User: The target is 3-oxoacyl-[acyl-carrier-protein] reductase from Actinomycetes.
Target sequence: MEYEAVVPANSGATLRLPAASADTVREGRTPLGRVPGVRLAMKTFAGMLREASGCVVLTSSVHAVISLPGHAAYAAAKGALCALGRQLAVEYGPDIRVNTVLPGPILTAAWDGIPEPDRARSAAATAAKRFGQPEEVASAVAFLASADASYVTGASLTVDGGWSVMKESS
Starting binder sequence: MSFEDLEGFDVLNLFNPKSGEMIIVGVNEETLEVKVERSPGIKEEIVEERAETLKEELREEYRRRRR

Co-folded model of the target and the binder:
């Protein structure tokens, strides 16, 4: 499953983002709260990013800030990404900006196997009363990657139609 | 790269604003897999070398945590 989006002008690249999905939580087999891979990836690519005056957008999830029963490993991992995004922004600033997007319910093929009543409940649990479109997440990423976000670093940006701020969004 | 290829991965989108080029790095903490997708024009050899370095560093980090 993929999102496609147009990145800022003069880019030939198609931005592909993982969507919120019916992910499998592996609570007993995945260490909780650990994201050394992202830290090591940043270290490995830092030279290339500095030379380009580049920036980084981490993809997390609204489950980093709002929990559902049975998703402890996933929630911990996505929460750790947000914390790491803040830390990396501090460590690699001013040369490299680092921000994190937290998508909510986004209309992707991952929902094709989910019964209509369950999809309607997920949409109703947002303030927007609908799923977001992949292009709407991509637009947020494009903003964070653009010069218009030059003073934005260490931020976690929900793109969730208000799901995470509603009382009934679990 | 499809979402199914990145299930279980933590994802970084590395953006070069001068060229508009992007590198997507996926790291799976459970399997220690690394996947990298890049826009055309980036030297493949350099990206592959860095991906291999990341794989080795990830494995070393997990060995250290067992001690």
């Amino acid at each position: 499953m993929e999102y496609e989006a147009v990145v800022p002008a003069n880019s030939g690249a198609t931005l592909r983002l993982p969507a919120a999905s019916a992910d499998t939580v592996r609570e007993g087999r995945t260490p909780l709260g650990r994201v050394p891979g992202v830290r090591l990836a940043m270290k490995t690519f830092a030279g290339m990013l500095r030379e380009a005056s580049g920036c980084v957008v981490l993809t997390s999830s609204v489950h980093a800030v709002i929990s559902l029963p049975g998703h402890a490993a996933y929630a911990a991992a996505k929460g750790a990404l947000c914390a790491l995004g803040r830390q990396l922004a501090v460590e690699y600033g001013p040369d490299i900006r680092v921000n994190t997007v937290l998508p909510g319910p986004i209309l992707t093929a991952a929902w094709d196997g989910i019964p209509e009543p369950d999809r309607a409940r997920s949409a109703a649990a947002t303030a927007a009363k609908r799923f977001g479109q992949p292009e709407e997440v991509a637009s947020a990423v494009a903003f964070l990657a653009s010069a218009d976000a030059s003073y934005v670093t260490g931020a976690s940006l929900t793109v969730d139609g208000g799901w995470s701020v509603m009382k009934e969004s679990s | 790269m499809s979402f199914e290829d990145l299930e279980g991965f933590d994802v970084l989108n590395l953006f070069n604003p001068k060229s508009g080029e992007m590198i997507i790095v996926g790291v799976n903490e459970e399997t220690l897999e690394v996947k990298v997708e890049r826009s055309p024009g980036i030297k493949e050899e350099i990206v592959e070398e860095r991906a291999e370095t990341l794989k080795e560093e990830l494995r070393e980090e997990y060995r250290r945590r067992r001690r």
Every structure and every effect on binding discussed here is a structure-prediction model's estimate, not a measurement.
The first mutant carries two substitutions, E to D at position 30 and I to T at position 46. The binder's E30, in a loop, lies against the target's R26, and its helix residue I46 just grazes the target's M48. Could the pair give the binder a tighter hold on the target?

Reply: No, the predicted hold stays similar, so the starting design remains the running best. The mutant's pose is too uncertain to read new contacts from. D30 keeps the negative charge of E30, and I46 had little contact to lose, which may be why so little changes.

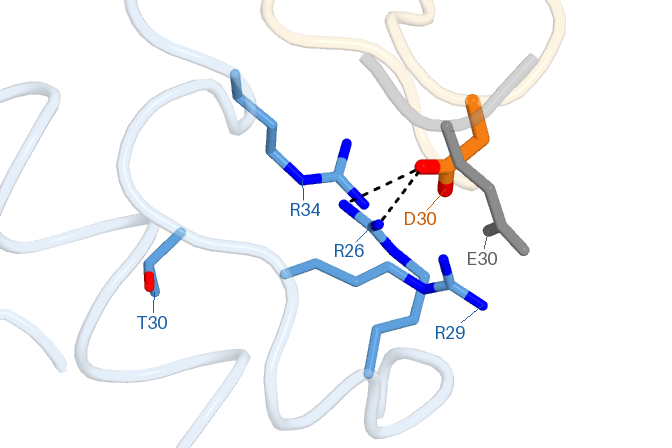
The E30D substitution, with the old side chain in gray, the new one in orange and the target's R26, R29, T30 and R34 in blue. These views use one predicted model apiece and draw its polar contacts as dashes; only those that persist from model to model count as bonds in the text.

User: Next is R to K at position 65, near the end of the binder's helix. R65 sits close to the target's R34, positive beside positive. Would this be a gain or a loss for binding to the target?

Reply: Neither one, by the prediction; the running best stands. K65 makes no steady contact with the target, while the pose shifts a little and the binder's N13 now also touches the target's V57. The likely reason is that this end of the helix contributes little, whichever positive residue it carries.

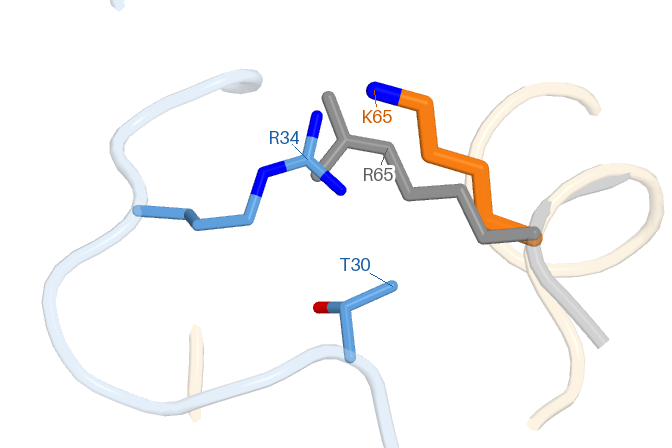
The R65K substitution, with the target's R34 and T30 drawn.

User: Take a triple mutant: S to N at position 2, E to W at position 29 and E to Q at position 61. S2 has no steady contact. E29 touches the target's V35 and P36, and its side chain hydrogen-bonds to the backbone of G37. E61 lies on P36 and forms a salt bridge with the target's R39. Does this variant gain or lose affinity for the target compared with the running best?

Reply: It is predicted to lose affinity, so it is not carried forward. The model gives no trustworthy pose, so the new contacts are unknown. W29 and Q61 both give up a negative charge, and Q61 cannot keep the salt bridge with R39. That may be part of the cost, but the three substitutions cannot be separated.

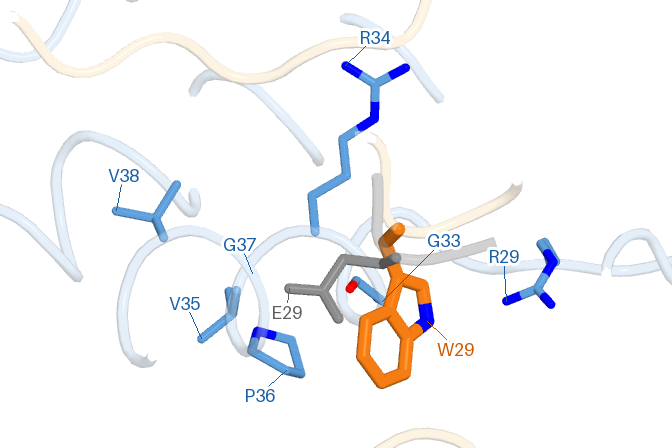
The E29W substitution, with the target's V35, P36, G37 and nearby residues drawn.

User: Now a single substitution, N to S at position 13, in the binder's first strand. N13 makes a backbone hydrogen bond with the target's V57, and its side chain bonds to V57's backbone and to T59. Which direction does the affinity for the target move?

Reply: Upward, and by a large margin in the prediction. This mutant becomes the running best. S13 keeps the backbone hydrogen bond with V57 but loses both side-chain bonds, and the pose shifts. Fewer contacts do not explain a gain; perhaps the smaller side chain is simply easier to fit against the target's strand.

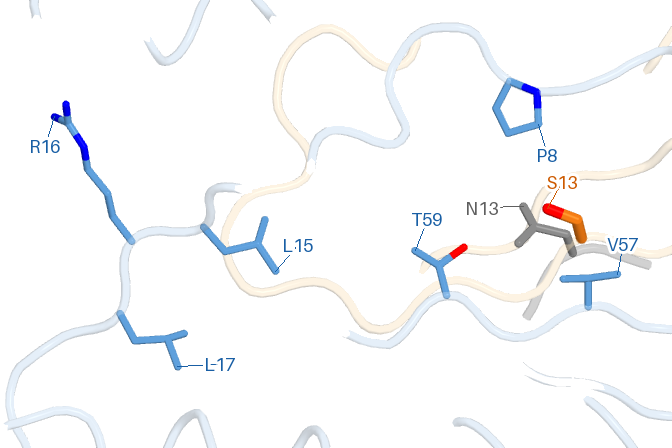
The N13S substitution, with the target's V57, T59 and nearby residues drawn.

User: One residue earlier, L to E at position 12. L12 sits among the target's V38, A41, V56 and L58. What is the expected binding outcome?

Reply: Probably much diminished binding, as the model sees it, so S13 with L12 intact stays the running best. The mutant has no reliable pose, so E12's contacts can't be described. The inference is still fairly direct: a charged side chain is poorly suited to a greasy patch that leucine fills well.

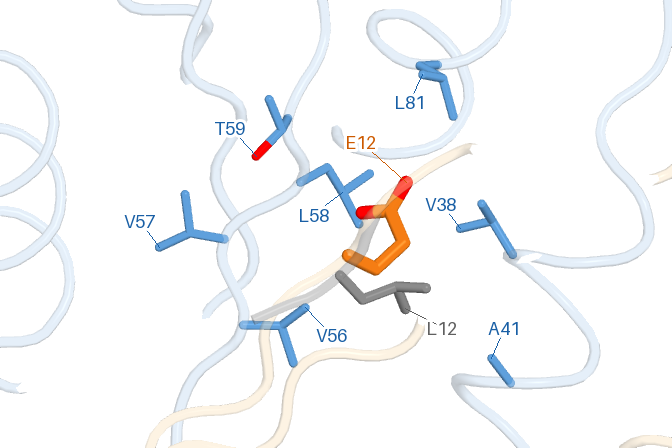
The L12E substitution, with the target's V38, A41, V56, L58 and nearby residues drawn.

User: Consider F to Y at position 15 with V to M at position 25. F15 makes a backbone hydrogen bond with the target's C55 and packs against C55, V57, V141 and A145. V25, in the second strand, touches the target's F45. How would you characterise the effect on binding?

Reply: Unfavourable: binding is predicted to suffer, and the running best is unchanged. Y15 keeps the backbone bond, C55 and A145 but loses V57 and V141; M25 still touches F45. The pose shifts, bringing V11 to the target's T59, P17 to A52 and a K18 side-chain hydrogen bond to the backbone of E51, while I46 leaves M48 and R50 leaves T44. Tyrosine's added hydroxyl may sit badly among nonpolar neighbours, though M25 could share the blame.

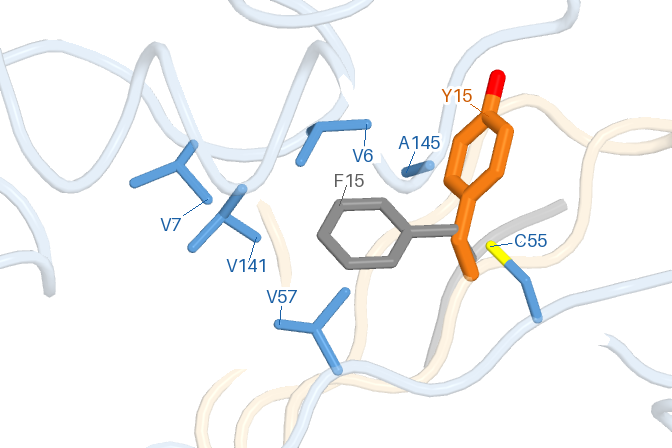
The F15Y substitution, with the target's C55, V57, V141 and A145 among the residues drawn.

User: Could E to W at position 30 together with Y to N at position 62 give the binder a tighter hold on the target? In the running best, E30 has no steady contact and Y62, on the helix, rests on the target's P36.

Reply: No, a much looser hold is predicted, and the running best stays. W30 finds the target's P31, but N62 only brushes T30. Elsewhere, R50's side chain gains a hydrogen bond to the backbone of T44, and R65 reaches L32. Losing the aromatic ring from P36 may outweigh these gains, though the pair can't be untangled.

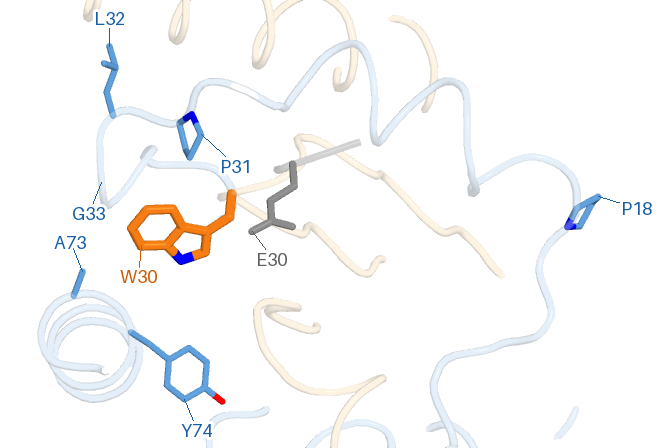
The E30W substitution, with the target's P31, L32 and nearby residues drawn.

User: Would I to V at position 42 be a gain or a loss for binding to the target? I42 is in a loop and has no steady contact with the target.

Reply: A gain, according to the prediction, and this mutant is the new running best. V42 doesn't touch the target either. The pose shifts, but the contacts don't explain the improvement; any benefit would have to be indirect.

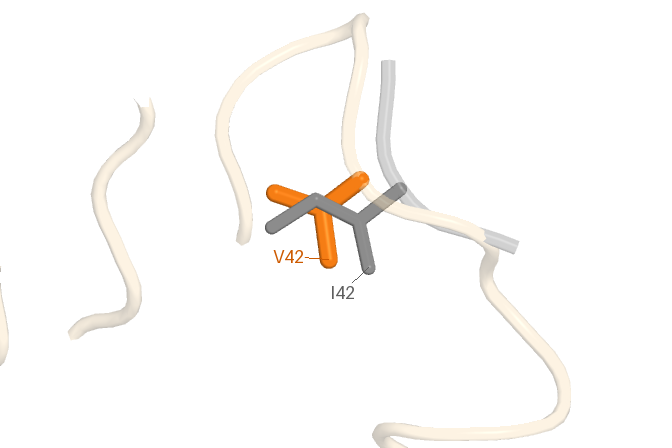
The I42V substitution, with no target residue close enough to be drawn.

User: What about M to V at position 22, in the second strand? M22 has no steady contact. Does the variant gain or lose affinity for the target compared with the running best?

Reply: Neither; affinity is predicted to be conserved, and the running best is kept. V22 just reaches the target's L15, and the binder's F3 now touches the target's E2. One nonpolar side chain replaces another at a lightly used spot, which probably accounts for the small effect.

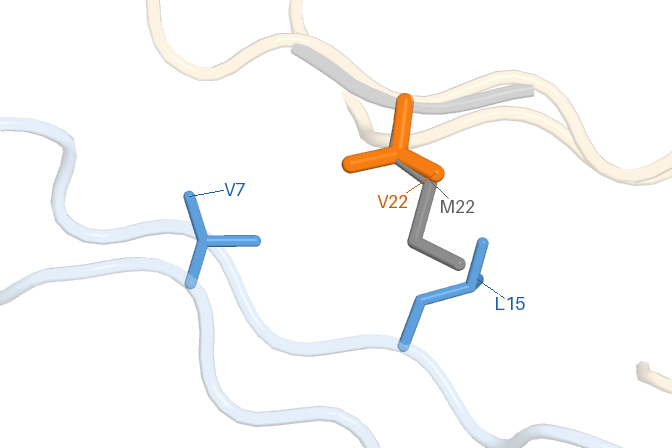
The M22V substitution, with the target's V7 and L15 drawn.

User: Back to position 65, this time R to L. R65 lies against the target's R34 despite their like charges. Which direction does the affinity for the target move?

Reply: Nowhere; the model has it staying put, so the running best does too. L65 still rests on R34. Removing the like charge brings no visible payoff by itself, which again suggests that this position carries little weight alone.

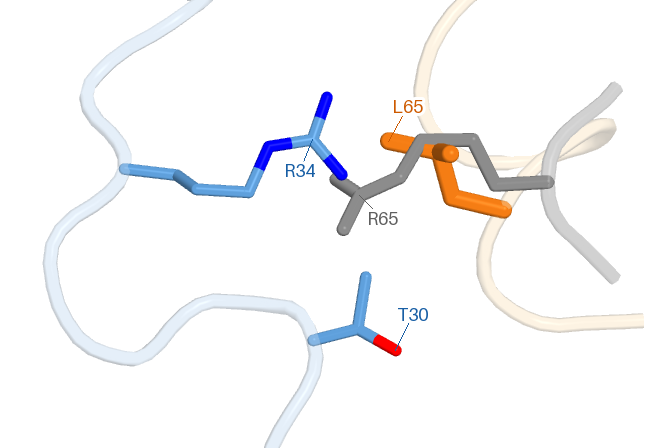
The R65L substitution, with the target's R34 and T30 drawn.

User: And F to I at position 15, on its own? F15 has its backbone bond to the target's C55 and packs against C55, V57, V141 and A145. What is the expected binding outcome?

Reply: Probably unchanged binding, with no new running best. I15 keeps the backbone bond, C55, V57 and A145, losing only V141. On the helix, E57 leaves the target's L40 and E61 leaves P36. Isoleucine is still nonpolar, so it plausibly serves here about as well as phenylalanine.

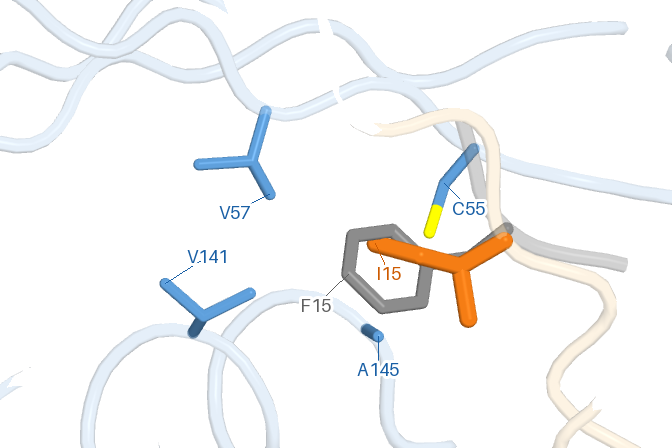
The F15I substitution tried alone, with the target's C55, V57, V141 and A145 drawn.

User: How would you characterise the effect of R to S at position 64? R64, on the helix, has no steady contact with the target.

Reply: Neutral: binding is predicted to be unaltered, and the running best remains. S64 makes no steady contact either. With nothing touched before or after, a small effect is unsurprising.

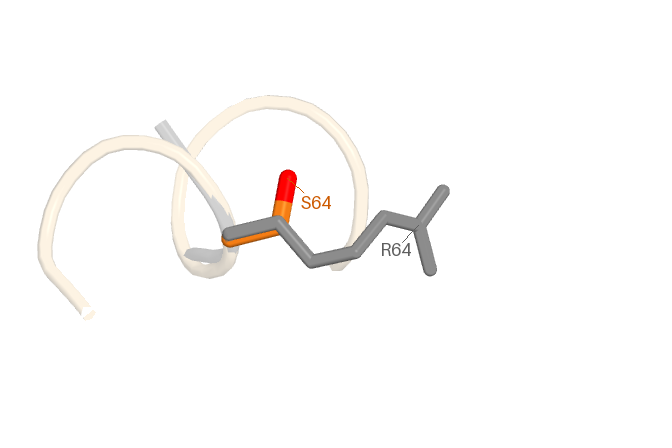
The R64S substitution, with no target residue close enough to be drawn.

User: Suppose F to I at position 15 is combined with E to D at position 29 and E to K at position 44. E29 touches the target's V35 and P36, with its side chain bonded to G37's backbone; E44 has no steady contact. Could the trio give a tighter hold on the target?

Reply: Yes, a tighter hold is predicted, and this mutant becomes the running best. I15 again loses only V141. D29 keeps the side-chain bond to G37's backbone and now lies against the target's R34, while K44 touches nothing steadily. The pose shifts: L54 gains T44, and R65's like-charge neighbour becomes R39 instead of R34. F15I alone was neutral, so the gain may come from the other two or from the combination. D29's opposite charge beside R34 is one plausible contributor.

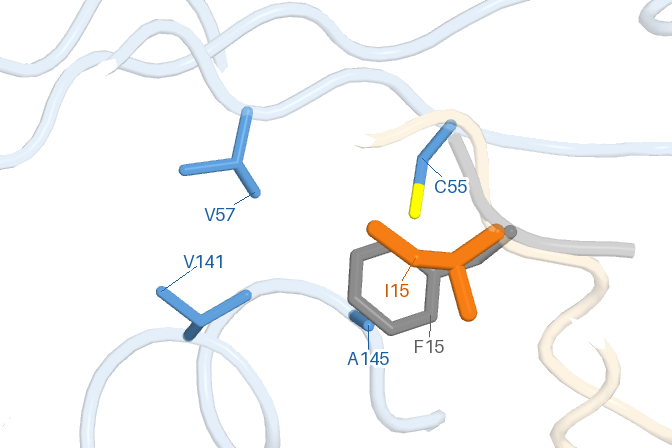
The F15I substitution within the triple mutant, with the target's C55, V57, V141 and A145 drawn.

User: Would F to A at position 3, I to L at position 46 and L to K at position 54 together be a gain or a loss for binding? F3 has no steady contact, I46 touches the target's M48, and L54 packs against L40, A41 and T44.

Reply: A loss, and a large one in the prediction, so the running best holds. None of A3, L46 and K54 makes steady contact, and the binder takes up a different pose. Putting a charge where L54 met nonpolar residues is the likeliest culprit, but the other two substitutions can't be cleared.

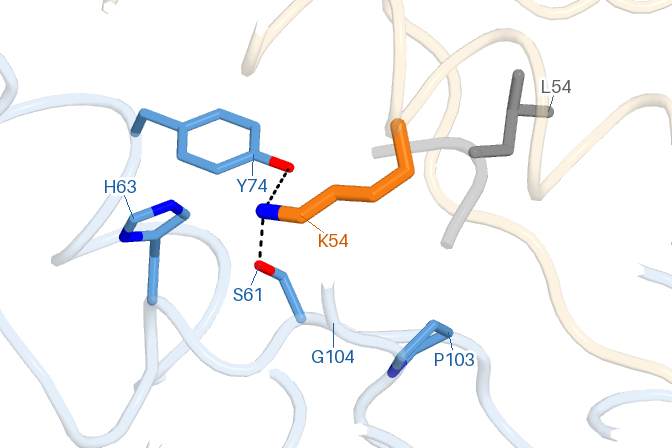
The L54K substitution, with the target's S61, H63, Y74, P103 and G104 drawn.

User: Next, R to L at both position 50 and position 65. R50 lies along the target's T44, F45 and M48, and R65 is near the like-charged R39. Does this variant gain or lose affinity compared with the running best?

Reply: It is predicted to gain affinity and becomes the running best. L50 keeps all three of R50's contacts, and L65 rests on the target's R34. The pose shifts, with I15 leaving C55 and P17 leaving S53. A nonpolar side chain should suit F45 and M48 better than a charged one. R65L alone was neutral in an earlier background, which points towards L50 without proving it.

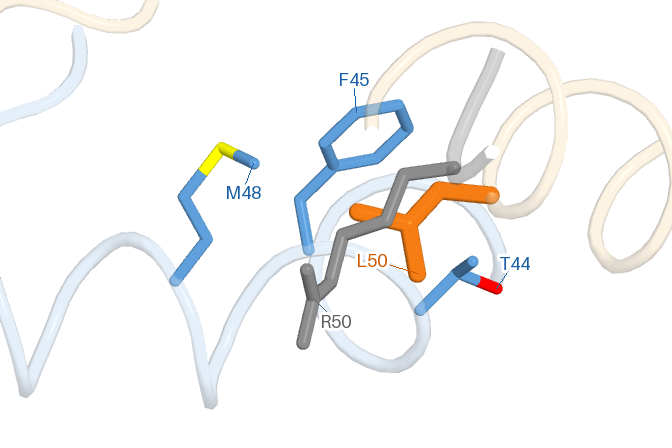
The R50L substitution, with the target's T44, F45 and M48 drawn.

User: In the first strand, take S to Y at position 13 with L to V at position 14. S13 has its backbone bond to the target's V57, and L14 packs against F45, L49 and V56. Which direction does the affinity for the target move?

Reply: Downward, by the prediction; the running best is retained. Y13 keeps the backbone bond and adds contact with V57 and V141, while the shorter V14 loses V56. In the shifted pose, I15 trades V57 for C55 and I46 leaves M48. Tyrosine's bulk or valine's shorter reach could be responsible; the pair doesn't say which.

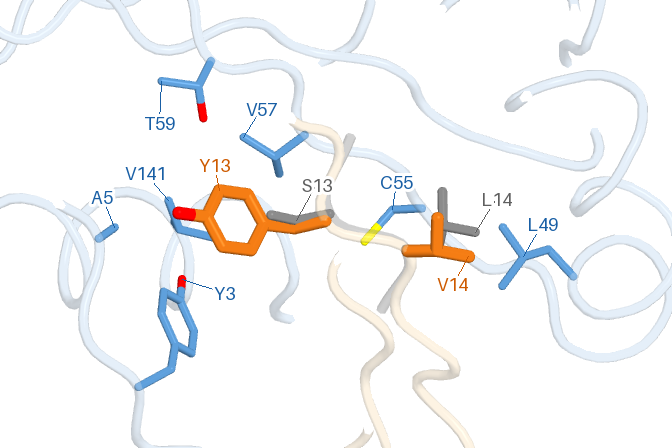
The S13Y and L14V substitutions, with the target's L49, C55, V57, V141 and nearby residues drawn.

User: What is the expected binding outcome of L to F at position 14, N to A at position 16 and E to I at position 21? L14 packs against the target's F45, L49 and V56, N16 against A52, and E21 has no steady contact.

Reply: The model predicts much poorer binding, so the running best is unchanged. F14 touches A41, M42, F45, L49 and V56, more than L14 did, but A16 only skims M48, A52 and G54, and I21 touches nothing steadily. The whole pose is different. The larger ring may force that change, though the three substitutions can't be separated.

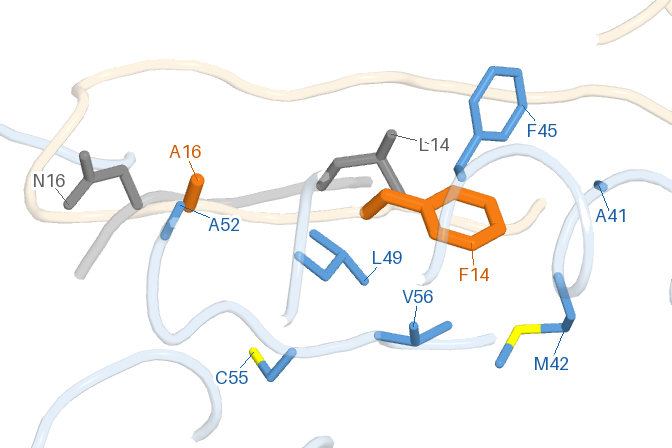
The L14F and N16A substitutions, with the target's F45, L49, A52, V56 and nearby residues drawn.

User: Which design is best overall, and what does this target want from a binder?

Reply: The best is the mutant that brought in L50 and L65, on top of S13, V42, I15, D29 and K44. It is predicted to bind far better than the starting design.
Final binder sequence: MSFEDLEGFDVLSLINPKSGEMIIVGVNDETLEVKVERSPGVKKEIVEELAETLKEELREEYRRLRR

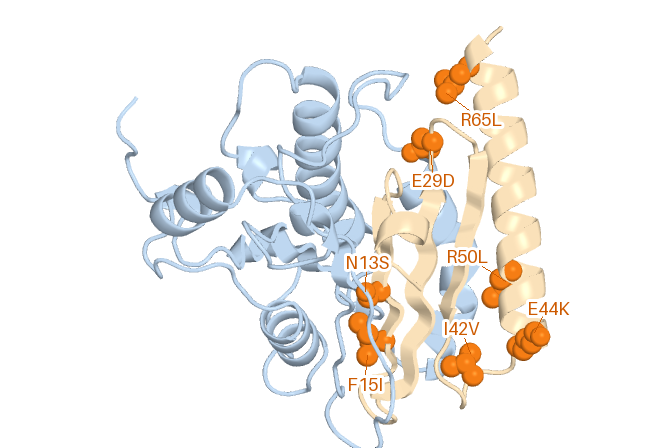
The whole final complex, with the target in pale blue, the binder in pale orange and the side chains that differ from the start as orange spheres.

The predictions favor a first strand that pairs with the target's C55, V57 and T59 through its backbone, using nonpolar side chains where it meets the target's greasy surface. Position 12 needs one such as leucine; a charge there is costly. Position 14 is best left as leucine, since both variants with a replacement fared worse, though always alongside other substitutions. Position 15 accepts phenylalanine or isoleucine, with tyrosine doubtful. Position 13 favors small serine over asparagine, and probably over tyrosine.

On the helix, leucine at 54 meets L40, A41 and T44, and leucine at 50 suits F45 and M48. Avoid a charge at 54, a lesson that rests on a combined mutant. Y62 on P36 and E61 paired with R39 look worth keeping, also on combined evidence. In the loop, an acid at position 29 can bond to G37's backbone and sit near the target's arginines; tryptophan there came with a loss, again in company.

Positions 22, 64 and 65 tolerate the single changes tried. The gain from V42, which touches nothing, is a reminder that contacts don't explain everything, and F14 shows that more of them need not mean better predicted binding.